Biochemist: The site on this bacterial HxlR family transcriptional regulator mixes oily side chains with acids, lysines and glutamines. How does a binder cover the oily ones while compensating the polar ones for the water they lose?

The target is: MNKNNRSHCPIVFALDIFGDKWSLLVLRDLIFKDKRFFKEFLESEERIATNILSDRLEQLEFAGLISKRSDETNRKRYIYSPTRKSLDLIPVILEIIKWSAKYDPKTETPADFLEQAALPGKKFEKQIRKKFQL

The starting minibinder is: SVLDELRRFLRVMNKVKQPGMREVFLGLALESIDELFEAGGDADEILRIIERAIANARDDETRRKFIEARRYFFRARRRYRRHGGRRHQ

Computed backbone of the complex, before any changes:
């Protein structure tokens, strides 16, 4: 819960929600990598610890960036979905990817995906929103 | 050009690992097909691009998505021909 803002700076607002090492990776996996279940997020190559993932999912849900619902086929787990608020971060995530790829010669993002990041973002965003029915 | 965008989207579909992203790029390809017909584009050239993607598909799942684009092409071609009679400006 990020009630204790240090200022009203918009950068501070963003940092207090997703300025940790894990939140943007969870959003990446949810939006771009077809991950929906807690166990799938644990299987990321960055190897987030279980307690950290649980905390980040709770924080992202509290901040309104993700939602969850019971899985009708397995009532012991939740299905995580992005919200309109987290889909609004797609351009931000793409600019981070583009910036990182410019300066990291070892970037692991496929070249064709980097070409996507250079696209006018509205068509790409529109198709992603359609995929999530948002 | 919109033809170049169509080639690019089909190429990306052939390279991405995630089915969800392949579906996103299929949607972009379908929009390009509509734009090309709206601009009076060469239907034979559009079809050749799609057929080349089918021939070069990396696996059966991706080939099925290219075939879906071809089915959309034929529906779009029929739609624009039906409305492609005399049009007033």
């Amino acid at each position: 819960m990020n009630k204790n803002n240090r200022s009203h700076c918009p950068i501070v607002f963003a940092l207090d929600i997703f300025g940790d090492k894990w939140s943007l990776l969870v959003l990446r996996d949810l939006i771009f990598k077809d991950k929906r279940f807690f166990k799938e997020f644990l299987e990321s190559e960055e190897r987030i610890a279980t307690n950290i993932l649980s905390d980040r999912l709770e924080q992202l849900e509290f901040a309104g960036l993700i939602s969850k619902r019971s899985d009708e086929t397995n009532r012991k787990r939740y299905i995580y979905s992005p919200t309109r608020k987290s889909l609004d971060l797609i351009p931000v995530i793409l600019e981070i990817i583009k910036w990182s790829a410019k300066y990291d010669p070892k970037t692991e993002t496929p070249a064709d995906f980097l070409e996507q990041a250079a696209l006018p973002g509205k068509k790409f965003e529109k198709q992603i929103r359609k995929k999530f029915q948002l | 050009s919109v033809l170049d965008e169509l080639r690019r989207f089909l190429r990306v579909m052939n390279k991405v690992k995630q089915p969800g992203m392949r579906e996103v790029f299929l949607g972009l390809a379908l929009e390009s097909i509509d734009e090309l017909f709206e601009a009076g584009g060469d239907a034979d050239e559009i079809l050749r691009i799609i057929e080349r993607a089918i021939a070069n598909a990396r696996d059966d799942e991706t080939r099925r998505k290219f075939i879906e684009a071809r089915r959309y092409f034929f529906r779009a071609r029929r739609r624009y021909r039906r409305h492609g009679g005399r049009r007033h400006q």

Structural biologist: We can compare each binder mutant with the template, meaning the best design up to that point. All structures and binding outcomes here are computed, not measured.

Biochemist: What does R8H+G27E do?

Structural biologist: It is predicted to impair binding. In binder helix 1, Arg8 forms a salt bridge with target Glu115, whereas the shorter His8 hydrogen-bonds to target Gln116. In helix 2, Glu27 rests against target Gln127, which Gly27 only grazes. The lost charge pair may outweigh these gains.

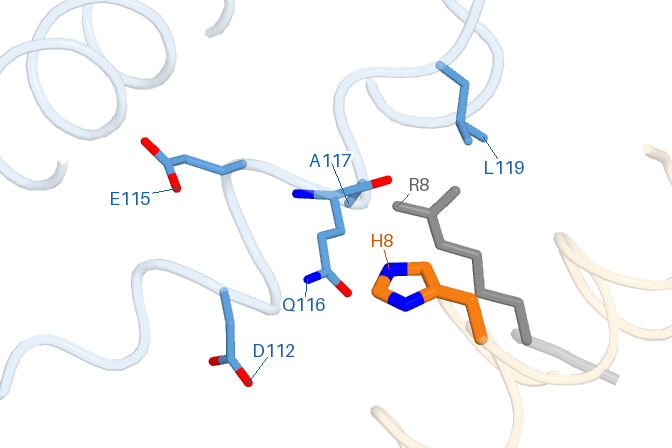
R8H beside target Asp112, Glu115, Gln116 and Leu119, with the old side chain gray, the new one orange and target residues blue. The close-ups each come from a single predicted structure, whose polar contacts are dashed; a bond that most other predictions lack is treated as absent in the text.

Biochemist: And G27H+E35D?

Structural biologist: That is a poorer predicted binder. His27 meets target Gln127, but Asp35, farther along helix 2, loses the salt bridge from Glu35 to target Lys123, perhaps because it is a carbon shorter. Binder Phe9 also leaves target Leu119.

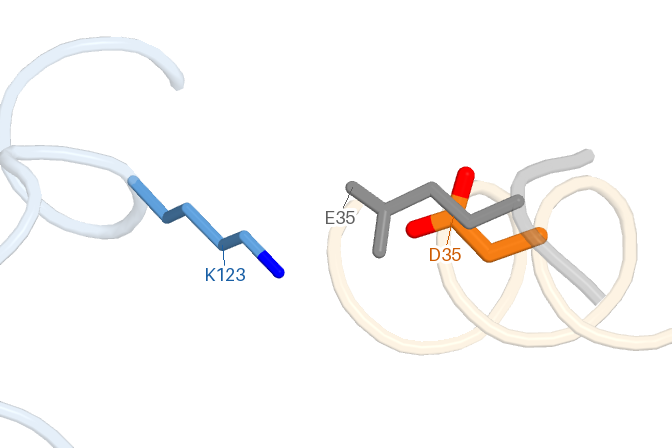
E35D beside target Lys123.

Biochemist: What about V24M+E31Y?

Structural biologist: It is predicted to bind far worse. Binder Val24 nestles against target Phe124, Gln127 and Ile128, and binder Glu31 hydrogen-bonds to that glutamine. Larger side chains might crowd this face of helix 2, but the mutant has no reliable placement to inspect.

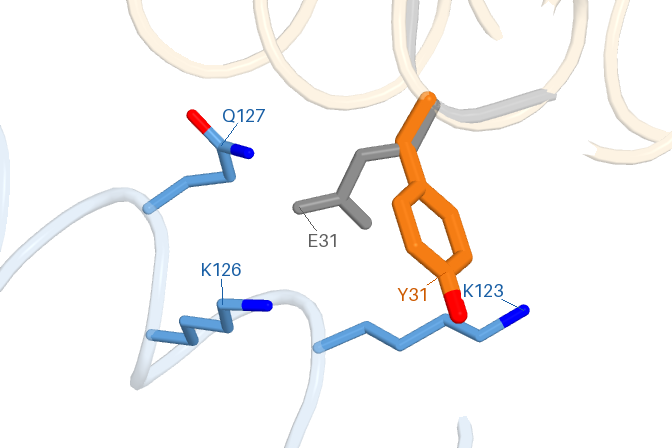
E31Y overlaid on the template's pose, near target Lys123, Lys126 and Gln127.

Biochemist: And L28M+E31D?

Structural biologist: This is predicted to improve binding and becomes the template. Met28 keeps leucine's contacts with target Lys123, Phe124 and Gln127. Asp31 retains the hydrogen bond to target Gln127, adding contact with Lys123 and a salt bridge with Lys126. Binder Ser32 now hydrogen-bonds to target Lys123, and binder Val24 reaches target Lys131. The richer polar network plausibly helps, though neither substitution can be credited alone.

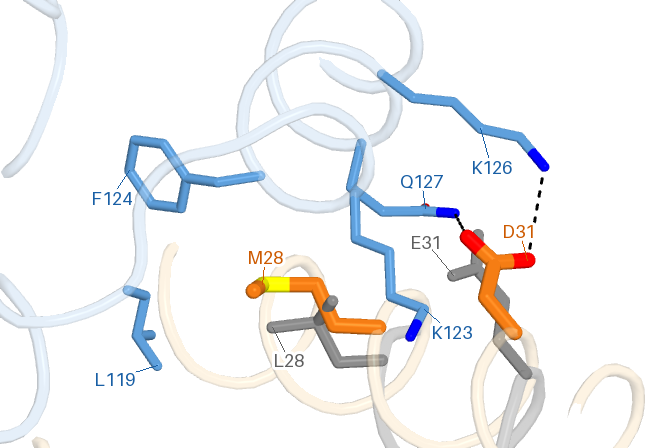
L28M+E31D beside target Lys123, Phe124, Lys126 and Gln127.

Biochemist: How does P19V+F25Q fare?

Structural biologist: It is far inferior by the score, and its bound position is uncertain. Binder Pro19, at the start of helix 2, hardly meets target Asp34, while binder Phe25 lies against target Gln116. Losing either proline's rigidity or the aromatic surface could matter.

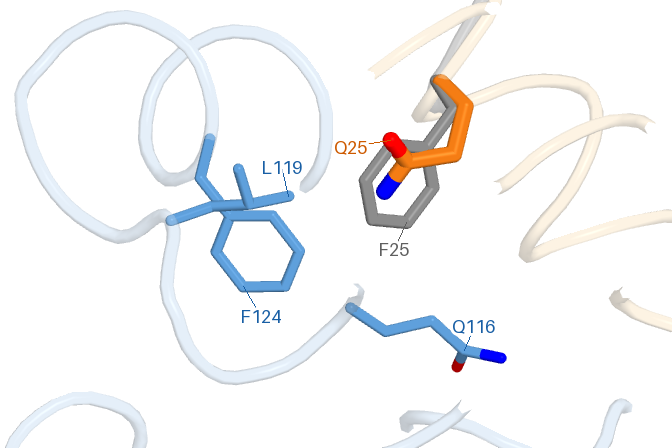
F25Q overlaid on the template's pose, near target Gln116, Leu119 and Phe124.

Biochemist: What about G27L+M28W?

Structural biologist: The pair is predicted to be strongly deleterious, with no dependable complex. The binder's flexible Met28 fits among target Lys123, Phe124 and Gln127, where a rigid indole may not. Leu27 adds further bulk next door.

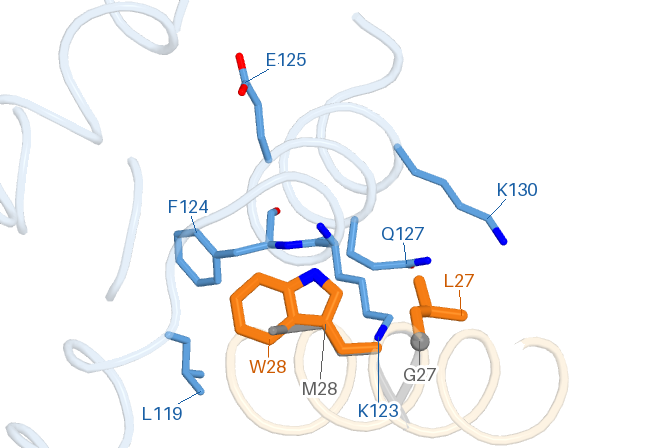
G27L+M28W overlaid on the template's pose, near target Lys123, Phe124 and Gln127.

Biochemist: And D31Q+S32Y?

Structural biologist: That is a much poorer predicted binder. Its contacts are uncertain, but glutamine lacks the charge that pairs Asp31 with target Lys126, and tyrosine seems too large to copy Ser32's hydrogen bond to target Lys123.

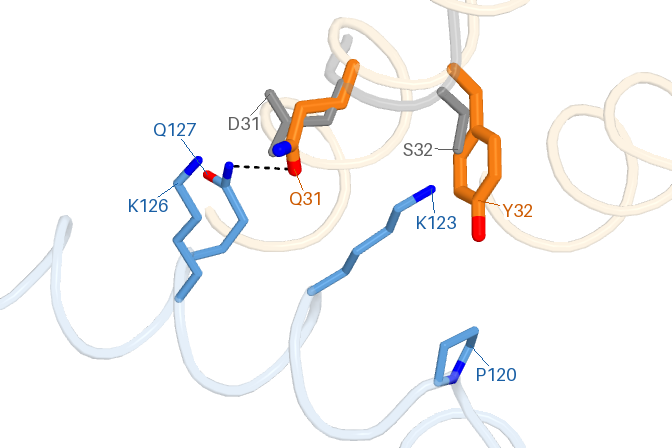
D31Q+S32Y with target Pro120, Lys123, Lys126 and Gln127.

Biochemist: What happens with M21F+G27L?

Structural biologist: It is predicted to impair binding severely, leaving no trustworthy arrangement. Binder Met21 touches target Phe32 and Phe124, and a stiff ring may fit those aromatics less well than a pliable chain. G27L could equally be responsible.

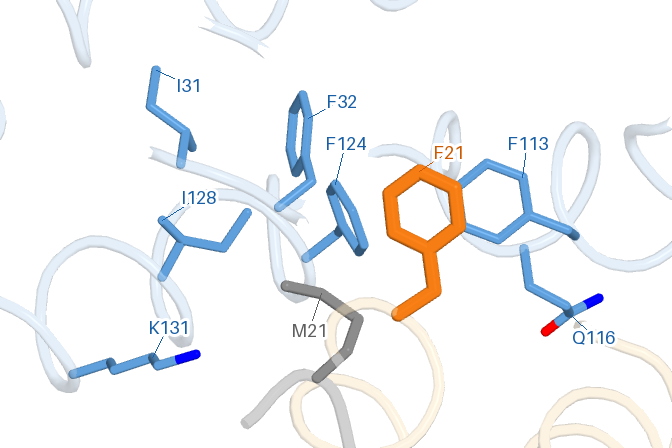
M21F with target Phe32, Phe113, Phe124 and Ile128.

Biochemist: And R11A+D31A?

Structural biologist: This mutant is predicted to bind worse. In the template, Arg11 of helix 1 pairs with target Glu115, and Asp31 with target Lys126. Neither alanine keeps a steady contact, and binder Ser32 loses its hydrogen bond too. That suggests these polar links collectively contribute.

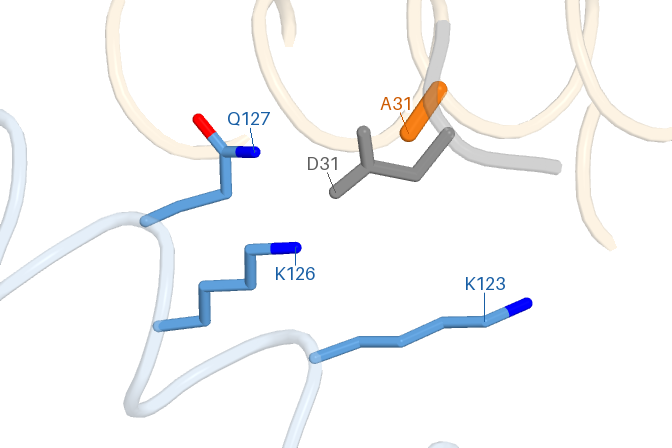
D31A beside target Lys123, Lys126 and Gln127.

Biochemist: How about G27L+S32Y?

Structural biologist: By the score it is far inferior. Both substitutions enlarge small binder residues, Gly27 near target Gln127 and Ser32 at target Lys123. Crowding is plausible, though no credible complex is available to confirm it.

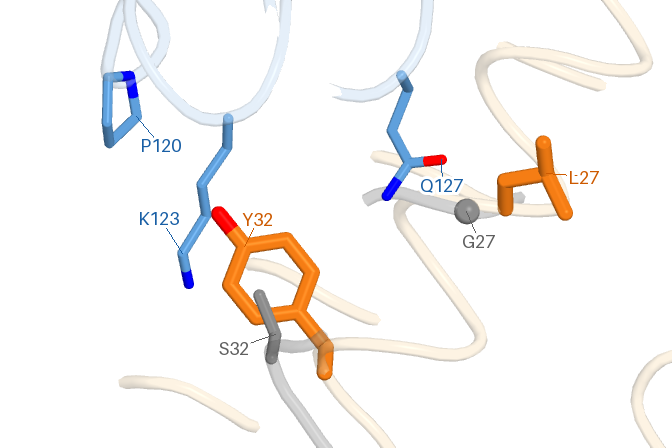
G27L+S32Y with target Pro120, Lys123 and Gln127.

Biochemist: What does Q18G+M28L do?

Structural biologist: It is predicted to be deleterious. In the binder's loop, Gly18 gives up glutamine's contact with target Lys33. Leu28 touches the same target residues as Met28, yet binder Asp31 loses its hold on target Lys123 and Lys126, and binder Ser32 its hydrogen bond. Methionine may support its neighbours, but the loop change confounds that reading.

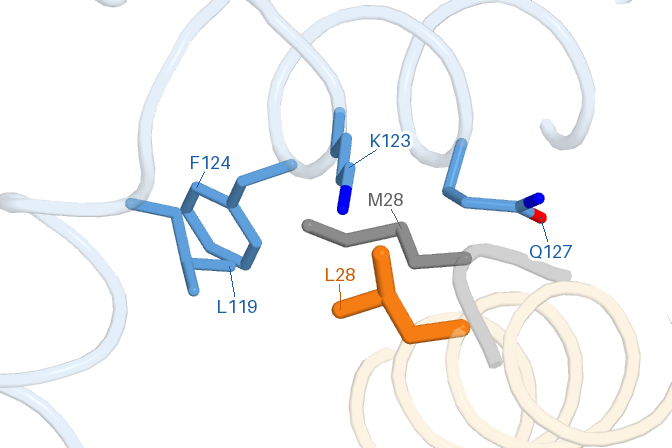
M28L beside target Leu119, Lys123, Phe124 and Gln127.

Biochemist: And V24E+S32E?

Structural biologist: It is predicted to bind much worse and cannot be placed with confidence. Binder Val24 sits against target Phe124, Ile128 and Lys131, where a carboxylate would probably pay dearly for shedding water. Glu32 also replaces the short serine that bonds to target Lys123.

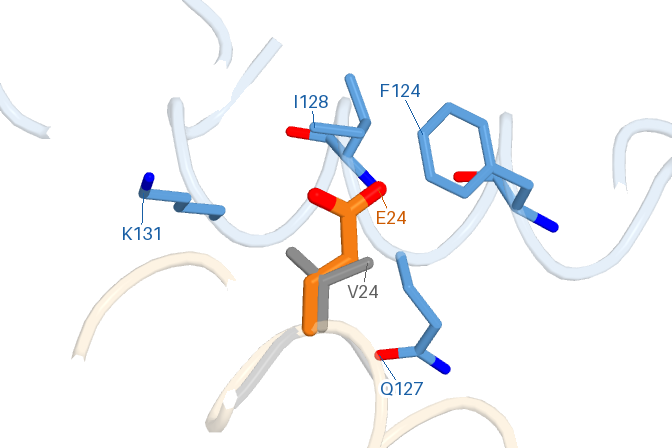
V24E overlaid on the template's pose, near target Phe124, Gln127, Ile128 and Lys131.

Biochemist: What about M28W+D31Y?

Structural biologist: That is a far poorer predicted binder, with unresolved geometry. Large rings replace both Met28, which rests on target Phe124, and the acid paired with target Lys126. Excess bulk and lost charge are both possible causes.

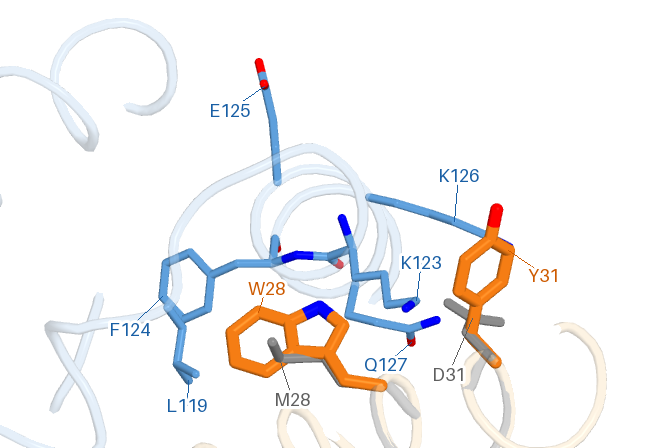
M28W+D31Y overlaid on the template's pose, near target Lys123, Phe124, Lys126 and Gln127.

Biochemist: And G27P+E35D?

Structural biologist: These are predicted to be highly deleterious, and no clear binding mode emerges. Binder Gly27 makes little contact, but proline there could distort helix 2 because it cannot donate a backbone hydrogen bond. Asp35 may again fall short of target Lys123.

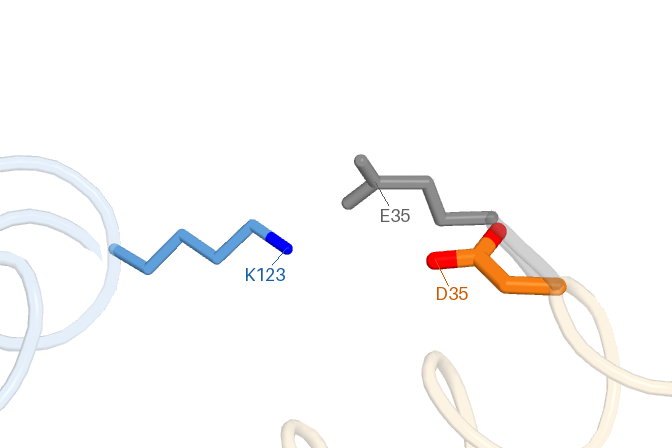
E35D with target Lys123.

Biochemist: How does V12S+D31Q fare?

Structural biologist: It is predicted to impair binding greatly. Serine reduces the nonpolar surface that Val12, in helix 1, lays against target Gln116, and Gln31 cannot form a salt bridge with target Lys126. Either loss might explain it, but the new contacts are unknown.

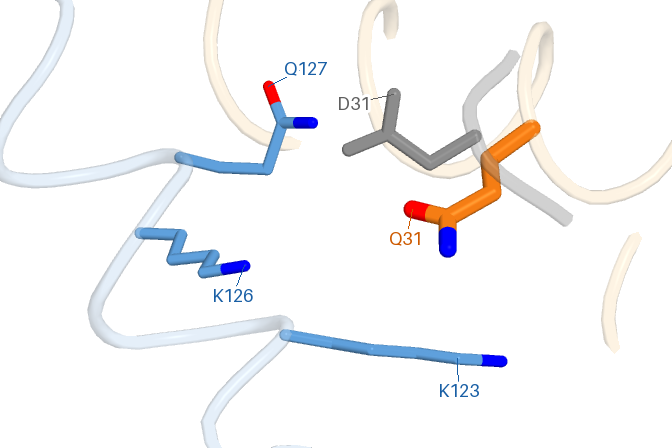
D31Q with target Lys123, Lys126 and Gln127.

Biochemist: What about Q18E+F25I?

Structural biologist: It is superior by the score, so it becomes the template. Glu18 keeps glutamine's contact with target Lys33, whose positive charge may suit it, but also lies near the like-charged target Asp112. Ile25 meets target Leu119 where Phe25 met Gln116, a reasonable pairing of aliphatic groups. The contacts do not settle which substitution helps.

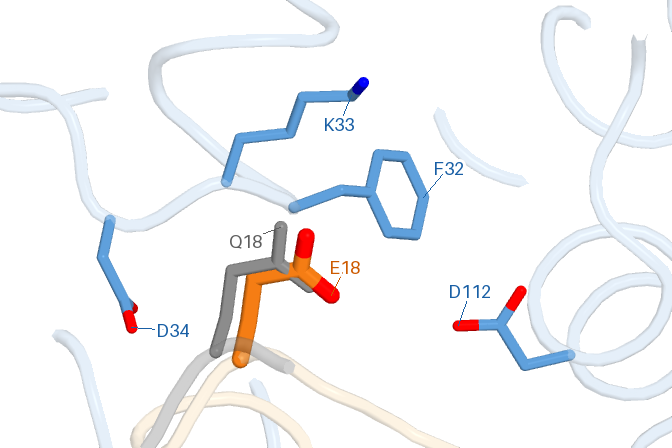
Q18E with target Phe32, Lys33, Asp34 and Asp112.

Biochemist: And E5V+G27R?

Structural biologist: This one is predicted to bind far worse, with no convincing placement. Valine removes the template's salt bridge from Glu5, in helix 1, to target Lys123. Arg27 adds bulk and positive charge near a lysine-rich target helix, which may repel it.

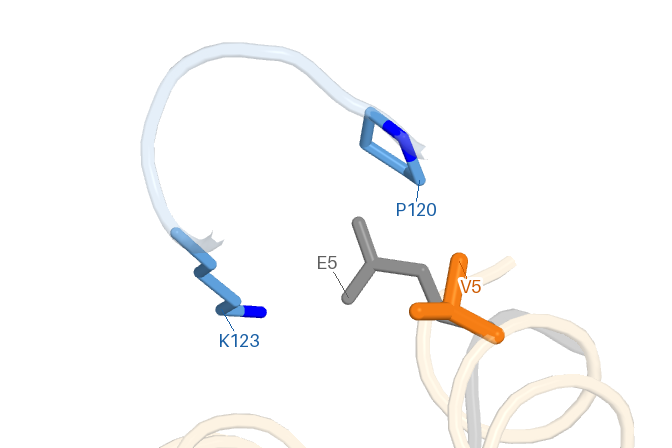
E5V overlaid on the template's pose, near target Pro120 and Lys123.

Biochemist: What does R8V+I25H do?

Structural biologist: The pair is predicted to be beneficial and is carried forward. In this template Arg8 only brushes target Ala118 and Pro120, whereas Val8 settles against target Glu115, Gln116 and Leu119. His25 trades isoleucine's contact with target Leu119 for a hydrogen bond to Gln116. Binder Glu5, Phe9 and Arg11 gain packing, although binder Lys15 loses a salt bridge to target Glu115 and binder Met28 leaves target Leu119. Helix 1 may sit more snugly, but the two effects are not separated.

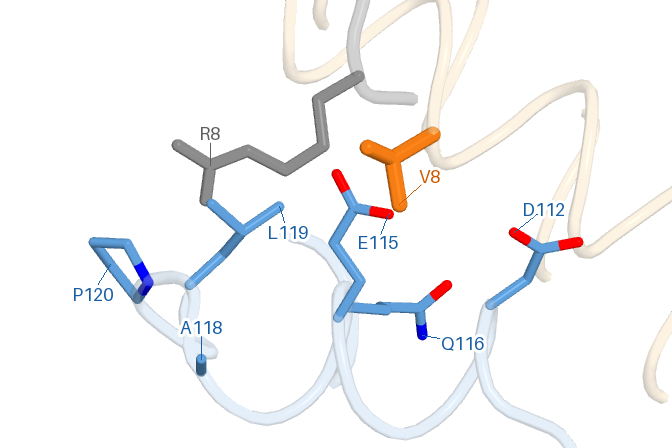
R8V beside target Glu115, Gln116, Ala118, Leu119 and Pro120.

Biochemist: Which design is best overall?

Structural biologist: That last mutant, a far better predicted binder than the start. It carries R8V+Q18E+F25H+L28M+E31D.

Its sequence is: SVLDELRVFLRVMNKVKEPGMREVHLGMALDSIDELFEAGGDADEILRIIERAIANARDDETRRKFIEARRYFFRARRRYRRHGGRRHQ

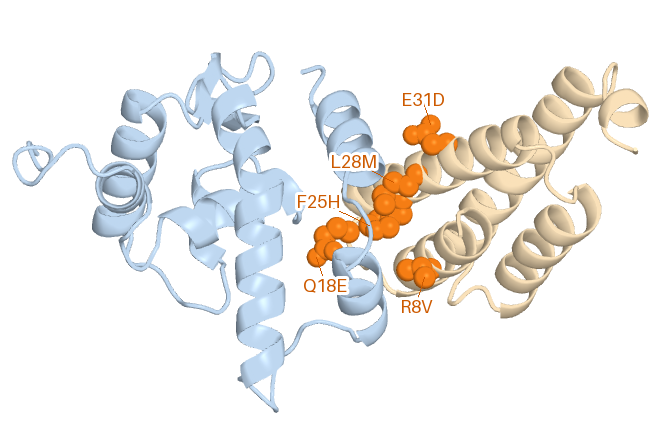
The whole final complex, with the target pale blue, the binder pale orange and side chains that differ from the start as orange spheres.

Biochemist: So what does this target want from a binder?

Structural biologist: The predictions favor moderately sized nonpolar side chains on helix 2: binder Met21, Val24 and Met28 together cover target Phe32, Phe124 and Ile128. Beside them they favor acids and a small hydroxyl, with binder Glu5, Ser32 and Glu35 engaging target Lys123, and binder Asp31 engaging target Lys126 and Gln127.

On helix 1, the favored design lays nonpolar Val8, Phe9 and Val12 around target Gln116 and Leu119, while its basic Arg11 and Lys15 face the target's acidic Asp112 and Glu115. Binder His25 offers target Gln116 a hydrogen bond, binder Glu18 meets target Lys33, and the backbone of binder Gly20 bonds to target Asp34.

The predictions disfavor mutants with aromatic rings at binder positions 21, 28, 31 or 32, methionine or glutamate at 24, no acid at 31, a shortened acid at 35, or any tested replacement of Gly27. Because substitutions come in pairs, each of those cautions remains an inference.